A minibinder against a YdhG-like domain, one variant at a time

The surface this binder covers, on a YdhG-like domain-containing protein from Alphaproteobacteria, is made mostly of loops. Leucine, methionine and tyrosine side chains lie among lysines, arginines and stretches of exposed backbone. The binder is a helical protein of 81 residues. Every structure and binding outcome described here is computed, not measured.

Target sequence: MAEAIGTFDQIVALAPRHEAVLRALRALALALHPGLVEVSRPGDRAVSWGWGSKKLSEAYACALPYRDHVNLAFYRGADLLDPEGLLRGTGKAMRHVPLTAPEQVDAPAIRALLVAAREERRHALRLDAATA

Starting binder: MPRLTLNEKFYLVADLVTDFVDANIEDENIEEADEYVSAFARAVVDGDLDRADDLLAAIARHVGPDAVARAERFRRRVLGE

Predicted complex (target, then binder):
């Protein structure tokens, strides 16, 4: 089970056409949250970013490459304010933004969603703002 | 009839894991159950069908019949059955 853990470069290797988007998302996440915990799961074809290594309680976002796009997904996206209407998905909790080009990662609304997701999980985990 | 490429199999893995997480995100045991689902999907793609059967039994014990039905549908799609 733990053998499903790998590296970010392994995720890129599974979806090389999406390298630029994946690297842009990682760079943005690290810029917003330098102390984030990144967990790459080749078995899930996904990378997650969070306050700790537990995917579902401690991560707030993940990147999921598909054939023609990368979904920036938010595990509890239904709880996030989305004034620009970027979030897609009809499930109970998860939402995503489909991305096809690294320039889309520069959008202020993408930054705002990542910050909001980070803060939702920080509050739910009762973490001090000083660790942000 | 057309066989899935390896990439198409992994898109189905992503869908299975995403659907499982969405349905069960507030379950107390979700972290452990998610590991069983992820390992099952990987075993099916790798063709390790004995291990896939063992993991399906674990999903049944820890998550329940709806997750088993989703996992079985995924397996049929990946194996071309």
């Amino acid at each position: 089970m733990a053998e499903a853990i790998g590296t970010f470069d392994q995720i890129v290797a599974l979806a090389p056409r999406h390298e630029a988007v994946l690297r842009a998302l990682r760079a943005l996440a690290l810029a917003l949250h330098p102390g984030l915990v990144e967990v790459s799961r080749p078995g899930d074809r996904a990378v997650s970013w969070g306050w700790g290594s537990k995917k579902l309680s401690e991560a707030y976002a993940c990147a999921l490459p598909y054939r023609d796009h990368v979904n920036l997904a938010f595990y509890r996206g239904a709880d996030l304010l989305d004034p620009e209407g970027l979030l897609r998905g009809t499930g109970k909790a998860m939402r995503h933004v489909p991305l096809t080009a690294p320039e889309q990662v520069d959008a202020p609304a993408i930054r705002a969603l990542l910050v909001a997701a980070r803060e939702e999980r920080r509050h739910a985990l009762r973490l001090d703002a000083a660790t942000a | 009839m057309p066989r899935l490429t390896l990439n198409e199999k992994f898109y189905l893995v992503a869908d299975l894991v995403t659907d499982f997480v969405d349905a069960n995100i507030e379950d107390e045991n979700i972290e452990e159950a998610d590991e069983y689902v992820s390992a099952f999907a990987r075993a099916v793609v790798d063709g390790d069908l004995d291990r896939a059967d063992d993991l399906l039994a674990a999903i049944a014990r820890h998550v329940g019949p709806d997750a088993v039905a989703r996992a079985e549908r995924f397996r049929r799609r990946v194996l071309g059955e």

The binder's first helix runs from target R45, Y66 and R67 to the target loop G91–M94. Its second helix meets target D44 and the loop K54–S57. Each variant is built on and compared with the parent, the best design so far.

The first variant combines N7F and S38P. In the parent, binder N7 hydrogen-bonds to target R45, and binder S38 to target D44. In this binder, the pair is predicted to reduce binding. Both hydrogen bonds vanish, the binder shifts, and its E8 and Y11 lose contacts with target R67. Phenylalanine cannot replace the polar bond and proline may distort the second helix, but their effects cannot be separated.

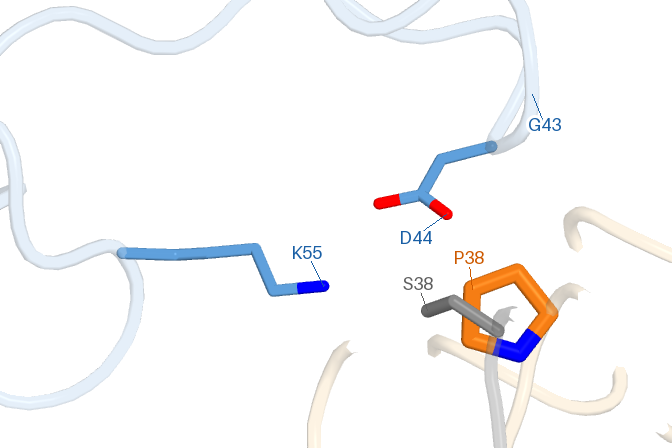
S38P near target G43, D44 and K55, with the old side chain gray, the new one orange and target residues blue. Throughout, dashed lines are the polar contacts of just the one model drawn; only those that persist from model to model count as bonds in the text.

E8D shortens the binder glutamate that forms a salt bridge with target R67. In simulations of the complex, this variant binds about as favorably as the parent. D8 keeps no lasting contact, while binder R42 settles against target G43. The bridge seems dispensable, but a tie leaves the parent in place.

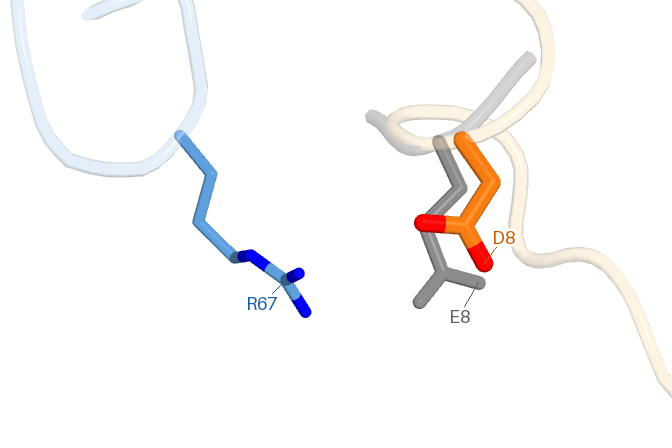
E8D beside target R67.

R42M replaces an arginine in the binder's second helix that only grazes target E3, A4 and G43. Swapping in methionine is expected to leave a weaker binder. M42 rests against G43, and binder E8 loses its bridge to target R67. Since E8D loses that bridge without penalty, the contacts do not explain the decline.

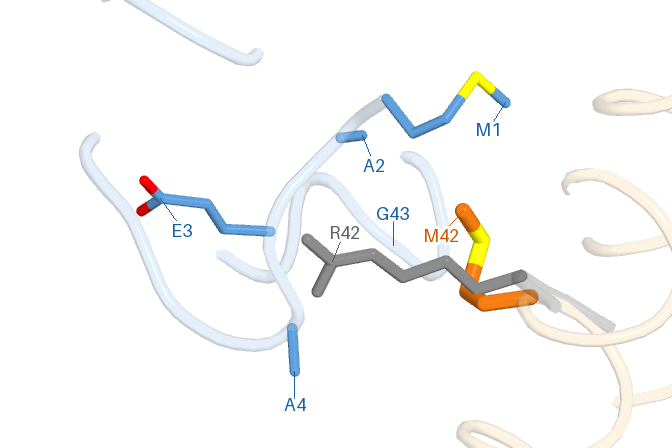
R42M with target M1, A2, E3, A4 and G43.

F10Y and I25E come together. Binder F10 lies against target R45, while I25, in the loop after the first helix, touches target L56 and R76. The predictions suggest that the pair impairs binding severely, and no reliable bound arrangement emerges. A charge beside L56 or an added hydroxyl on the ring could be responsible.

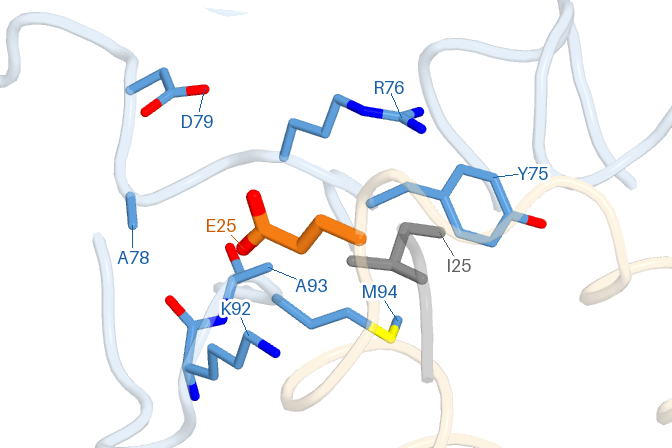
I25E, laid onto the parent's pose, with target Y75, R76, K92 and M94 among its neighbors.

I25P changes only the binder isoleucine that touches target L56 and R76. In this binder, the edit sharply reduces predicted binding, leaving the placement on the target uncertain. Proline restricts the backbone and offers less nonpolar reach, so the loop's shape or its packing may suffer.

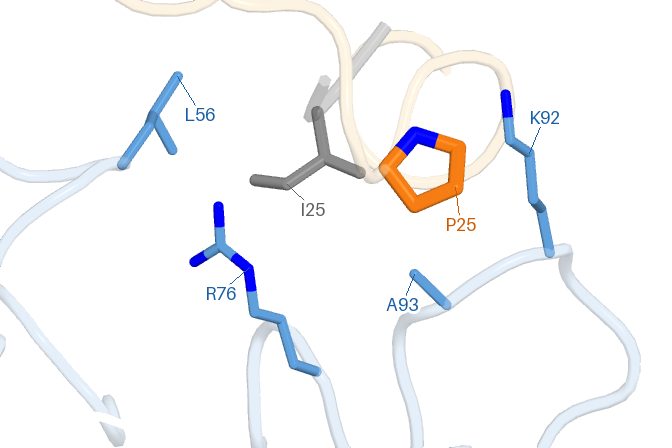
I25P, laid onto the parent's pose, with target L56, R76, K92 and A93.

The next variant carries A23G and E31Q. Binder A23 brushes target K92. Binder E31 lies against target K54 and L56 and hydrogen-bonds to the backbone of K55, L56 and S57, as well as the S57 side chain. In simulations, the variant binds far less favorably than the parent and finds no convincing position. A neutral amide may suit that backbone less well than a carboxylate, and glycine may loosen the first helix.

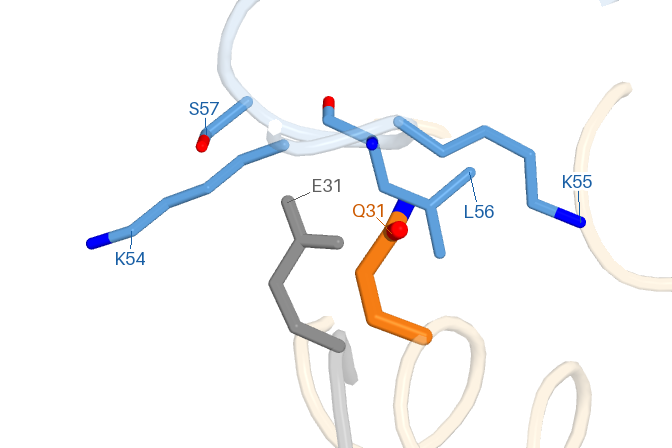
E31Q, laid onto the parent's pose, beside target K54, K55, L56 and S57.

D22A trims a binder aspartate that nestles against target G91, K92 and M94 and hydrogen-bonds to the backbone of K92, A93 and M94. Swapping in alanine is predicted to leave a much weaker binder, with no dependable model of the complex. Backbone NH groups are good partners for a carboxylate. Alanine plausibly fails because it offers neither those bonds nor enough bulk to compensate through packing.

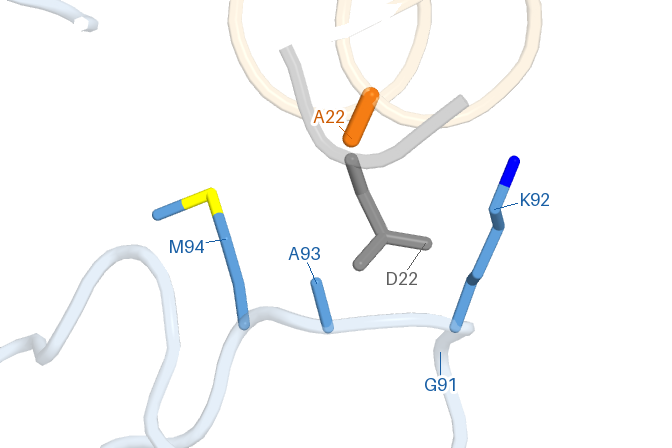
D22A, laid onto the parent's pose, beside target G91, K92, A93 and M94.

F10V exchanges the binder ring that rests on target R45 for a small, branched side chain. Judging by the model, it probably impairs binding. V10 still reaches R45, though binder E8 loses its salt bridge. Valine presumably covers the arginine less well than a flat ring, and it is also less suited to a helix.

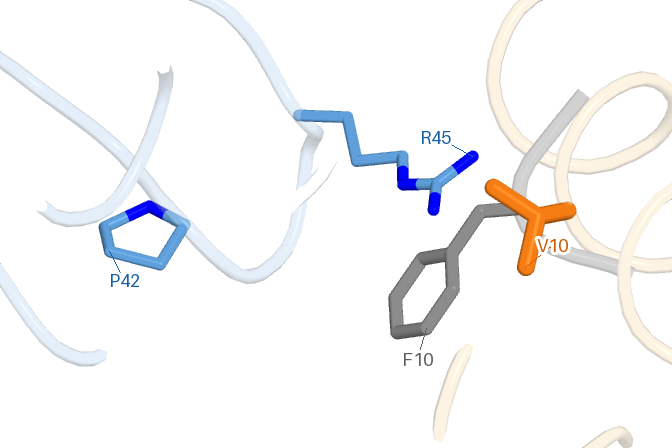
F10V with target P42 and R45.

V21L enlarges a residue of the binder's first helix that sits against target L56 and M94. In this binder, the edit does not appreciably alter predicted binding. L21 keeps L56 and trades M94 for target Y75. Elsewhere, binder D34 gains packing against target K55 and the E8 bridge opens. One set of nonpolar contacts appears to be worth about as much as the other.

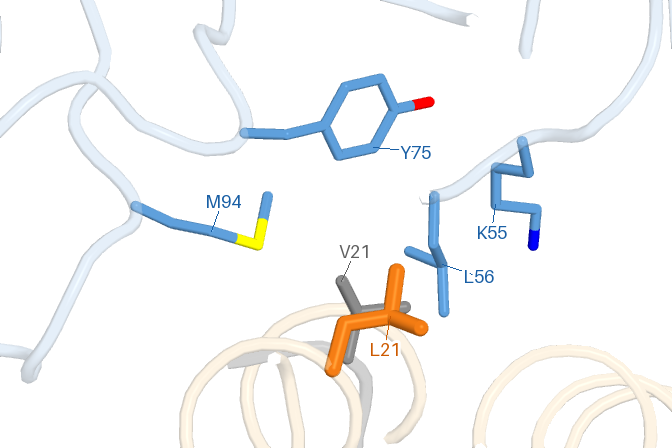
V21L among target K55, L56, Y75 and M94.

D34W replaces an aspartate in the binder's second helix that pairs with target K55 and touches L56, but also lies near the like-charged target D44. The simulated variant binds about as favorably as the parent. W34 retains only L56, while the binder loses the E8 bridge and the packing of D22 on target M94 and I25 on target L56. Relief from repulsion and a larger nonpolar surface may offset these losses.

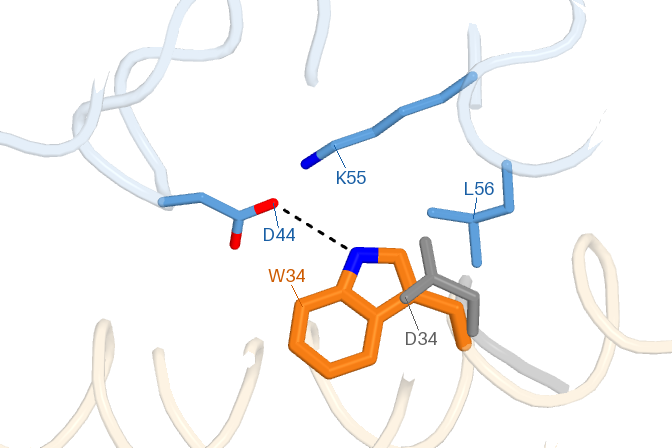
D34W with target D44, K55 and L56.

E8R reverses the charge of the binder residue that pairs with target R67. Swapping in arginine is expected to make a far weaker binder, and its position cannot be assigned with confidence. Simply losing the bridge is tolerated in E8D, so the likelier cause is a bulky positive side chain facing another arginine.

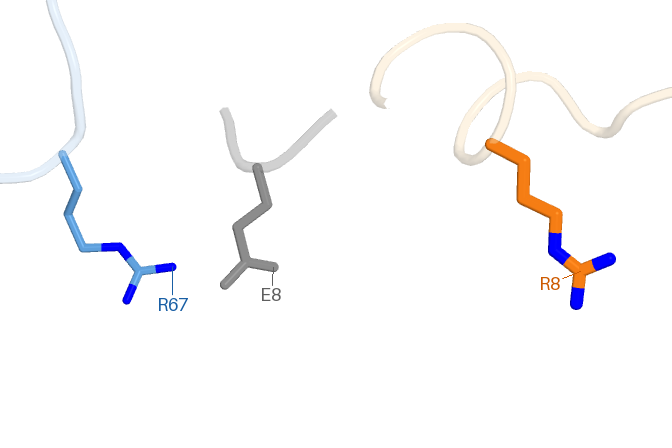
E8R, laid onto the parent's pose, beside target R67.

E31V and D34Y both alter the binder where it meets the target's K54–S57 loop, with E31 bonding to the backbone and D34 pairing with K55. Together they probably impair binding greatly, as the prediction yields no trustworthy complex. Position 34 accepts tryptophan, so suspicion falls on valine, whose side chain cannot hydrogen-bond, although this variant does not isolate it.

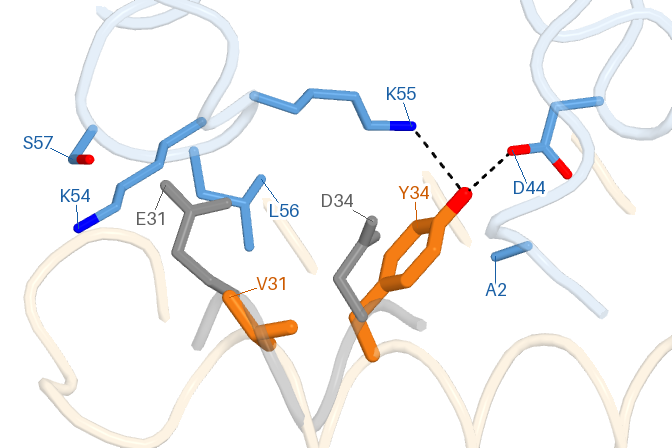
E31V and D34Y with target A2, D44 and K54–S57.

T18E puts a charge where a threonine in the binder's first helix touches target M94. In this binder, it reduces computed binding. E18 still touches M94, and binder R42 gains contact with target G43, so no lost contact accounts for the result. A carboxylate may be costly to strip of water beside methionine.

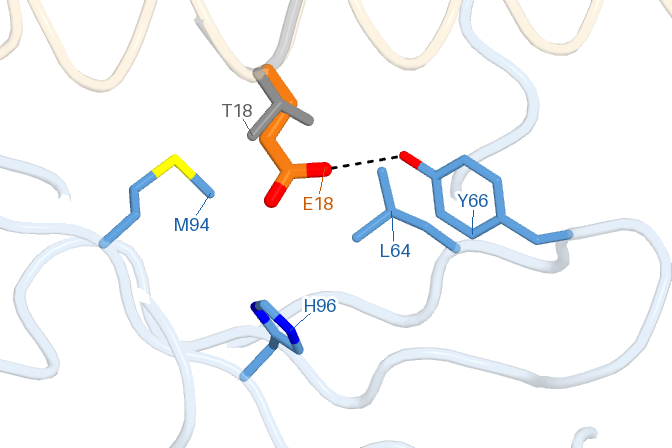
T18E among target L64, Y66, M94 and H96.

R51Q changes an arginine in the binder's third helix that only skims target M1. In simulations, the variant binds about as well as the parent. Q51 has no persistent partner, and the binder gives up the E8 bridge and the packing of D22 on target M94. The position seems peripheral.

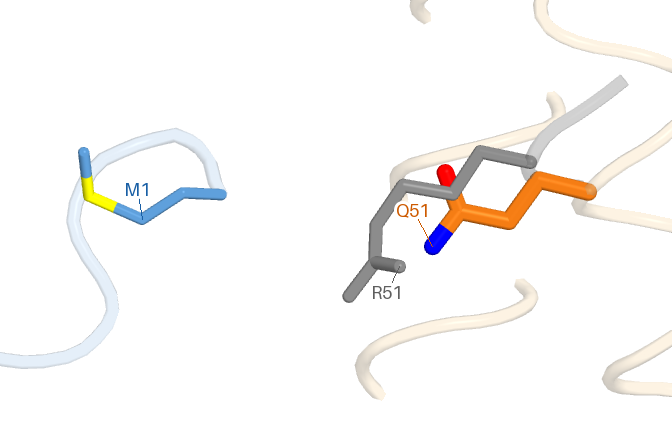
R51Q near target M1.

E81R reverses the charge of the binder's C-terminal residue, which makes no sustained contact with the target. Swapping in arginine is predicted to give a stronger binder. R81 has no steady partner either, while the E8 bridge and the contact between binder A14 and target Y66 disappear. The contacts do not explain the gain. E81R is carried forward as the first change to the parent.

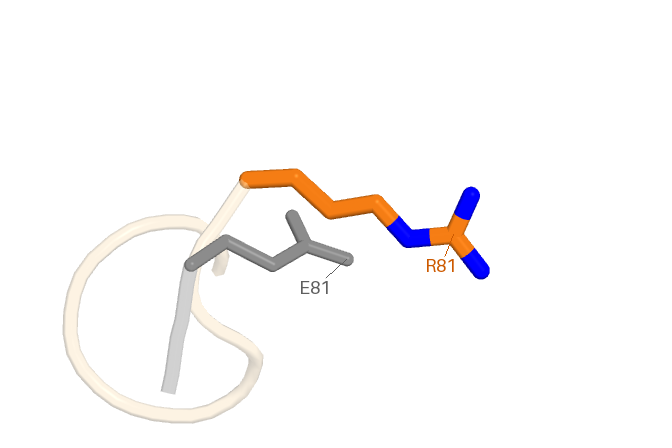
E81R, with the old binder laid onto the new pose and no target residue near enough to draw.

F10A and R51K are made together. In the new parent, binder F10 lies against target D44 and R45, and binder R51 just reaches target M1. By prediction, the pair probably impairs binding severely, with no well-defined complex. Loss of the ring would fit the decline seen with F10V, though a contribution from R51K cannot be excluded.

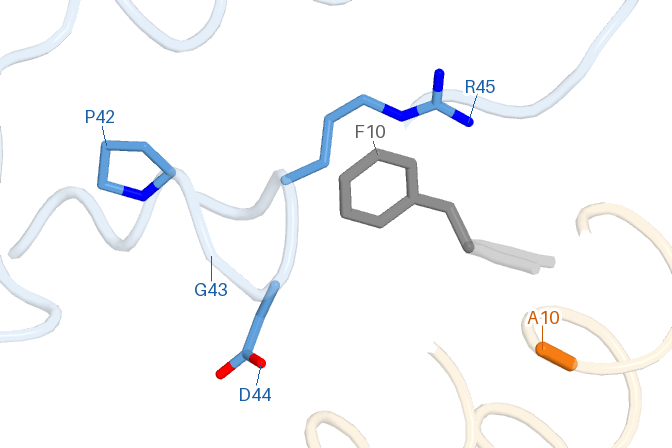
F10A, laid onto the parent's pose, with target P42, G43, D44 and R45.

N7D turns the binder amide that hydrogen-bonds to target R45 into a carboxylate. In this binder, the edit boosts predicted binding. D7 forms a salt bridge with R45, likely adding charge attraction with almost no change in shape. The parent now carries N7D and E81R.

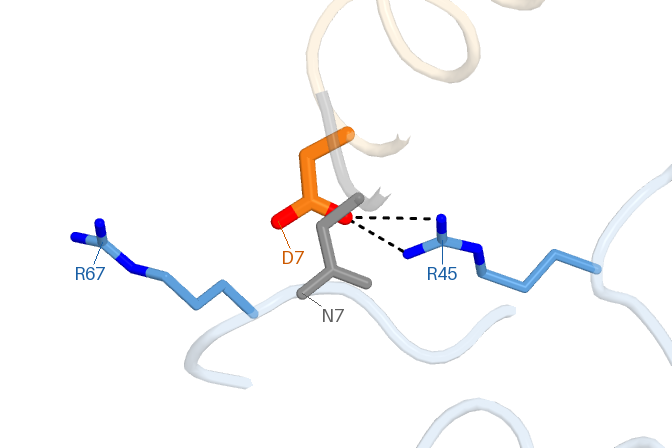
N7D with target R45 and R67.

D7N and E35D follow. Binder D7 pairs with target R45, while binder E35 makes only glancing contact with target A2. In simulations, this variant binds far less favorably than the parent. N7 returns to a hydrogen bond, and D35 has no stable contact. Undoing the salt bridge plausibly costs something, but the drop is larger than the earlier gain, hinting that E35D also hurts, perhaps because aspartate favors helices less.

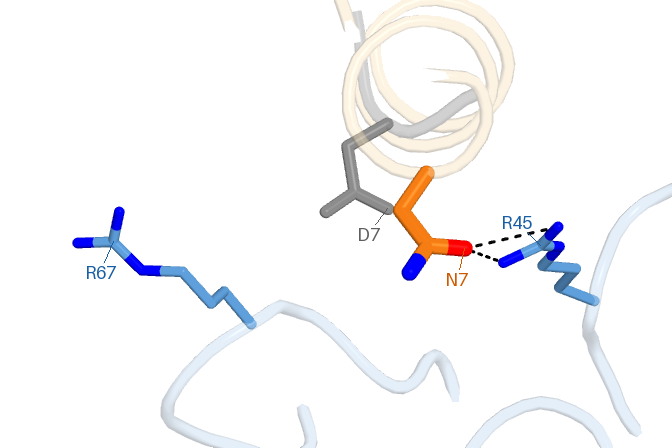
D7N with target R45 and R67.

D22L and E31D alter two binder residues that bond to target backbone, D22 at the G91–M94 loop and E31 at the K54–S57 loop. Swapping in both is predicted to leave a stronger binder, and both are kept. The binder shifts, bringing L22 against target Y75 and A93, while D31 touches target K54 and bonds to the backbone and side chain of S57. Binder D7 gains packing on target R45, and binder E8 meets target Y66 and the R67 backbone. Binder F10, V21 and I25 lose their contacts with target R45, M94 and L56, respectively.

In this arrangement, binder D19 makes the backbone bonds that D22 once made. A neighboring carboxylate filling that role, together with leucine's packing, may explain the contrast with D22A. D31 also keeps the charge that glutamine and valine remove. Neither edit can be credited alone.

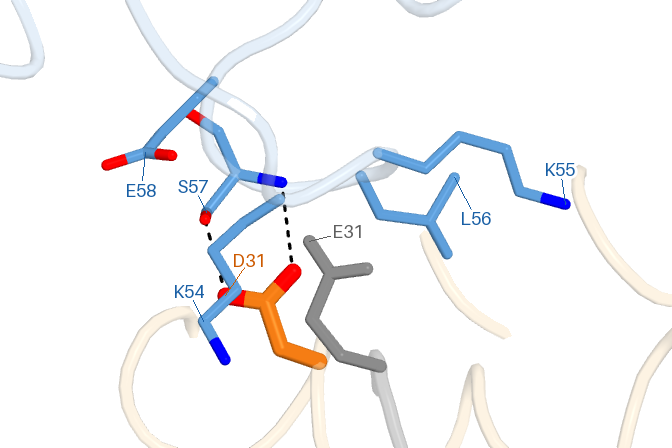
E31D beside target K54, K55, L56, S57 and E58.

The best design overall carries N7D, D22L, E31D and E81R. It is predicted to bind far better than the starting binder, and its interface is modelled with confidence.

Final binder: MPRLTLDEKFYLVADLVTDFVLANIEDENIDEADEYVSAFARAVVDGDLDRADDLLAAIARHVGPDAVARAERFRRRVLGR

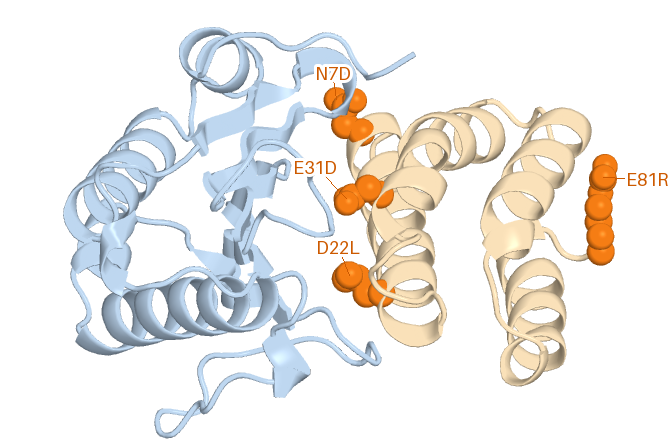
The whole final complex, with the target pale blue, the binder pale orange and side chains that differ from the start as orange spheres.

The predictions favor a binder that brings carboxylates to this target's basic side chains and loop backbones. Binder D7 pairs with target R45, D19 holds the backbone of target K92–M94, and D31 holds target S57. Which residue supplies a carboxylate can change as the binder shifts. Between these anchors, the favored side chains are largely uncharged: an aromatic ring at binder position 10 near target D44 and R45, threonine at 18 and valine or leucine at 21 around target L56 and M94, and leucine at 22, when accompanied by D31, against target Y75 and A93. Binder Y11 lies across target R45 and L64–Y66, though no edit tests it. Arginine at binder position 81 is favored for no visible reason, while positions 34 and 51 tolerate some change.

The same predictions argue against arginine at binder position 8, glutamate at 18, a small side chain at 10, alanine at 22, proline at 25 and methionine at 42. Removing the carboxylate at 31 or placing proline at 38 also looks unfavorable, although that evidence comes only from paired edits.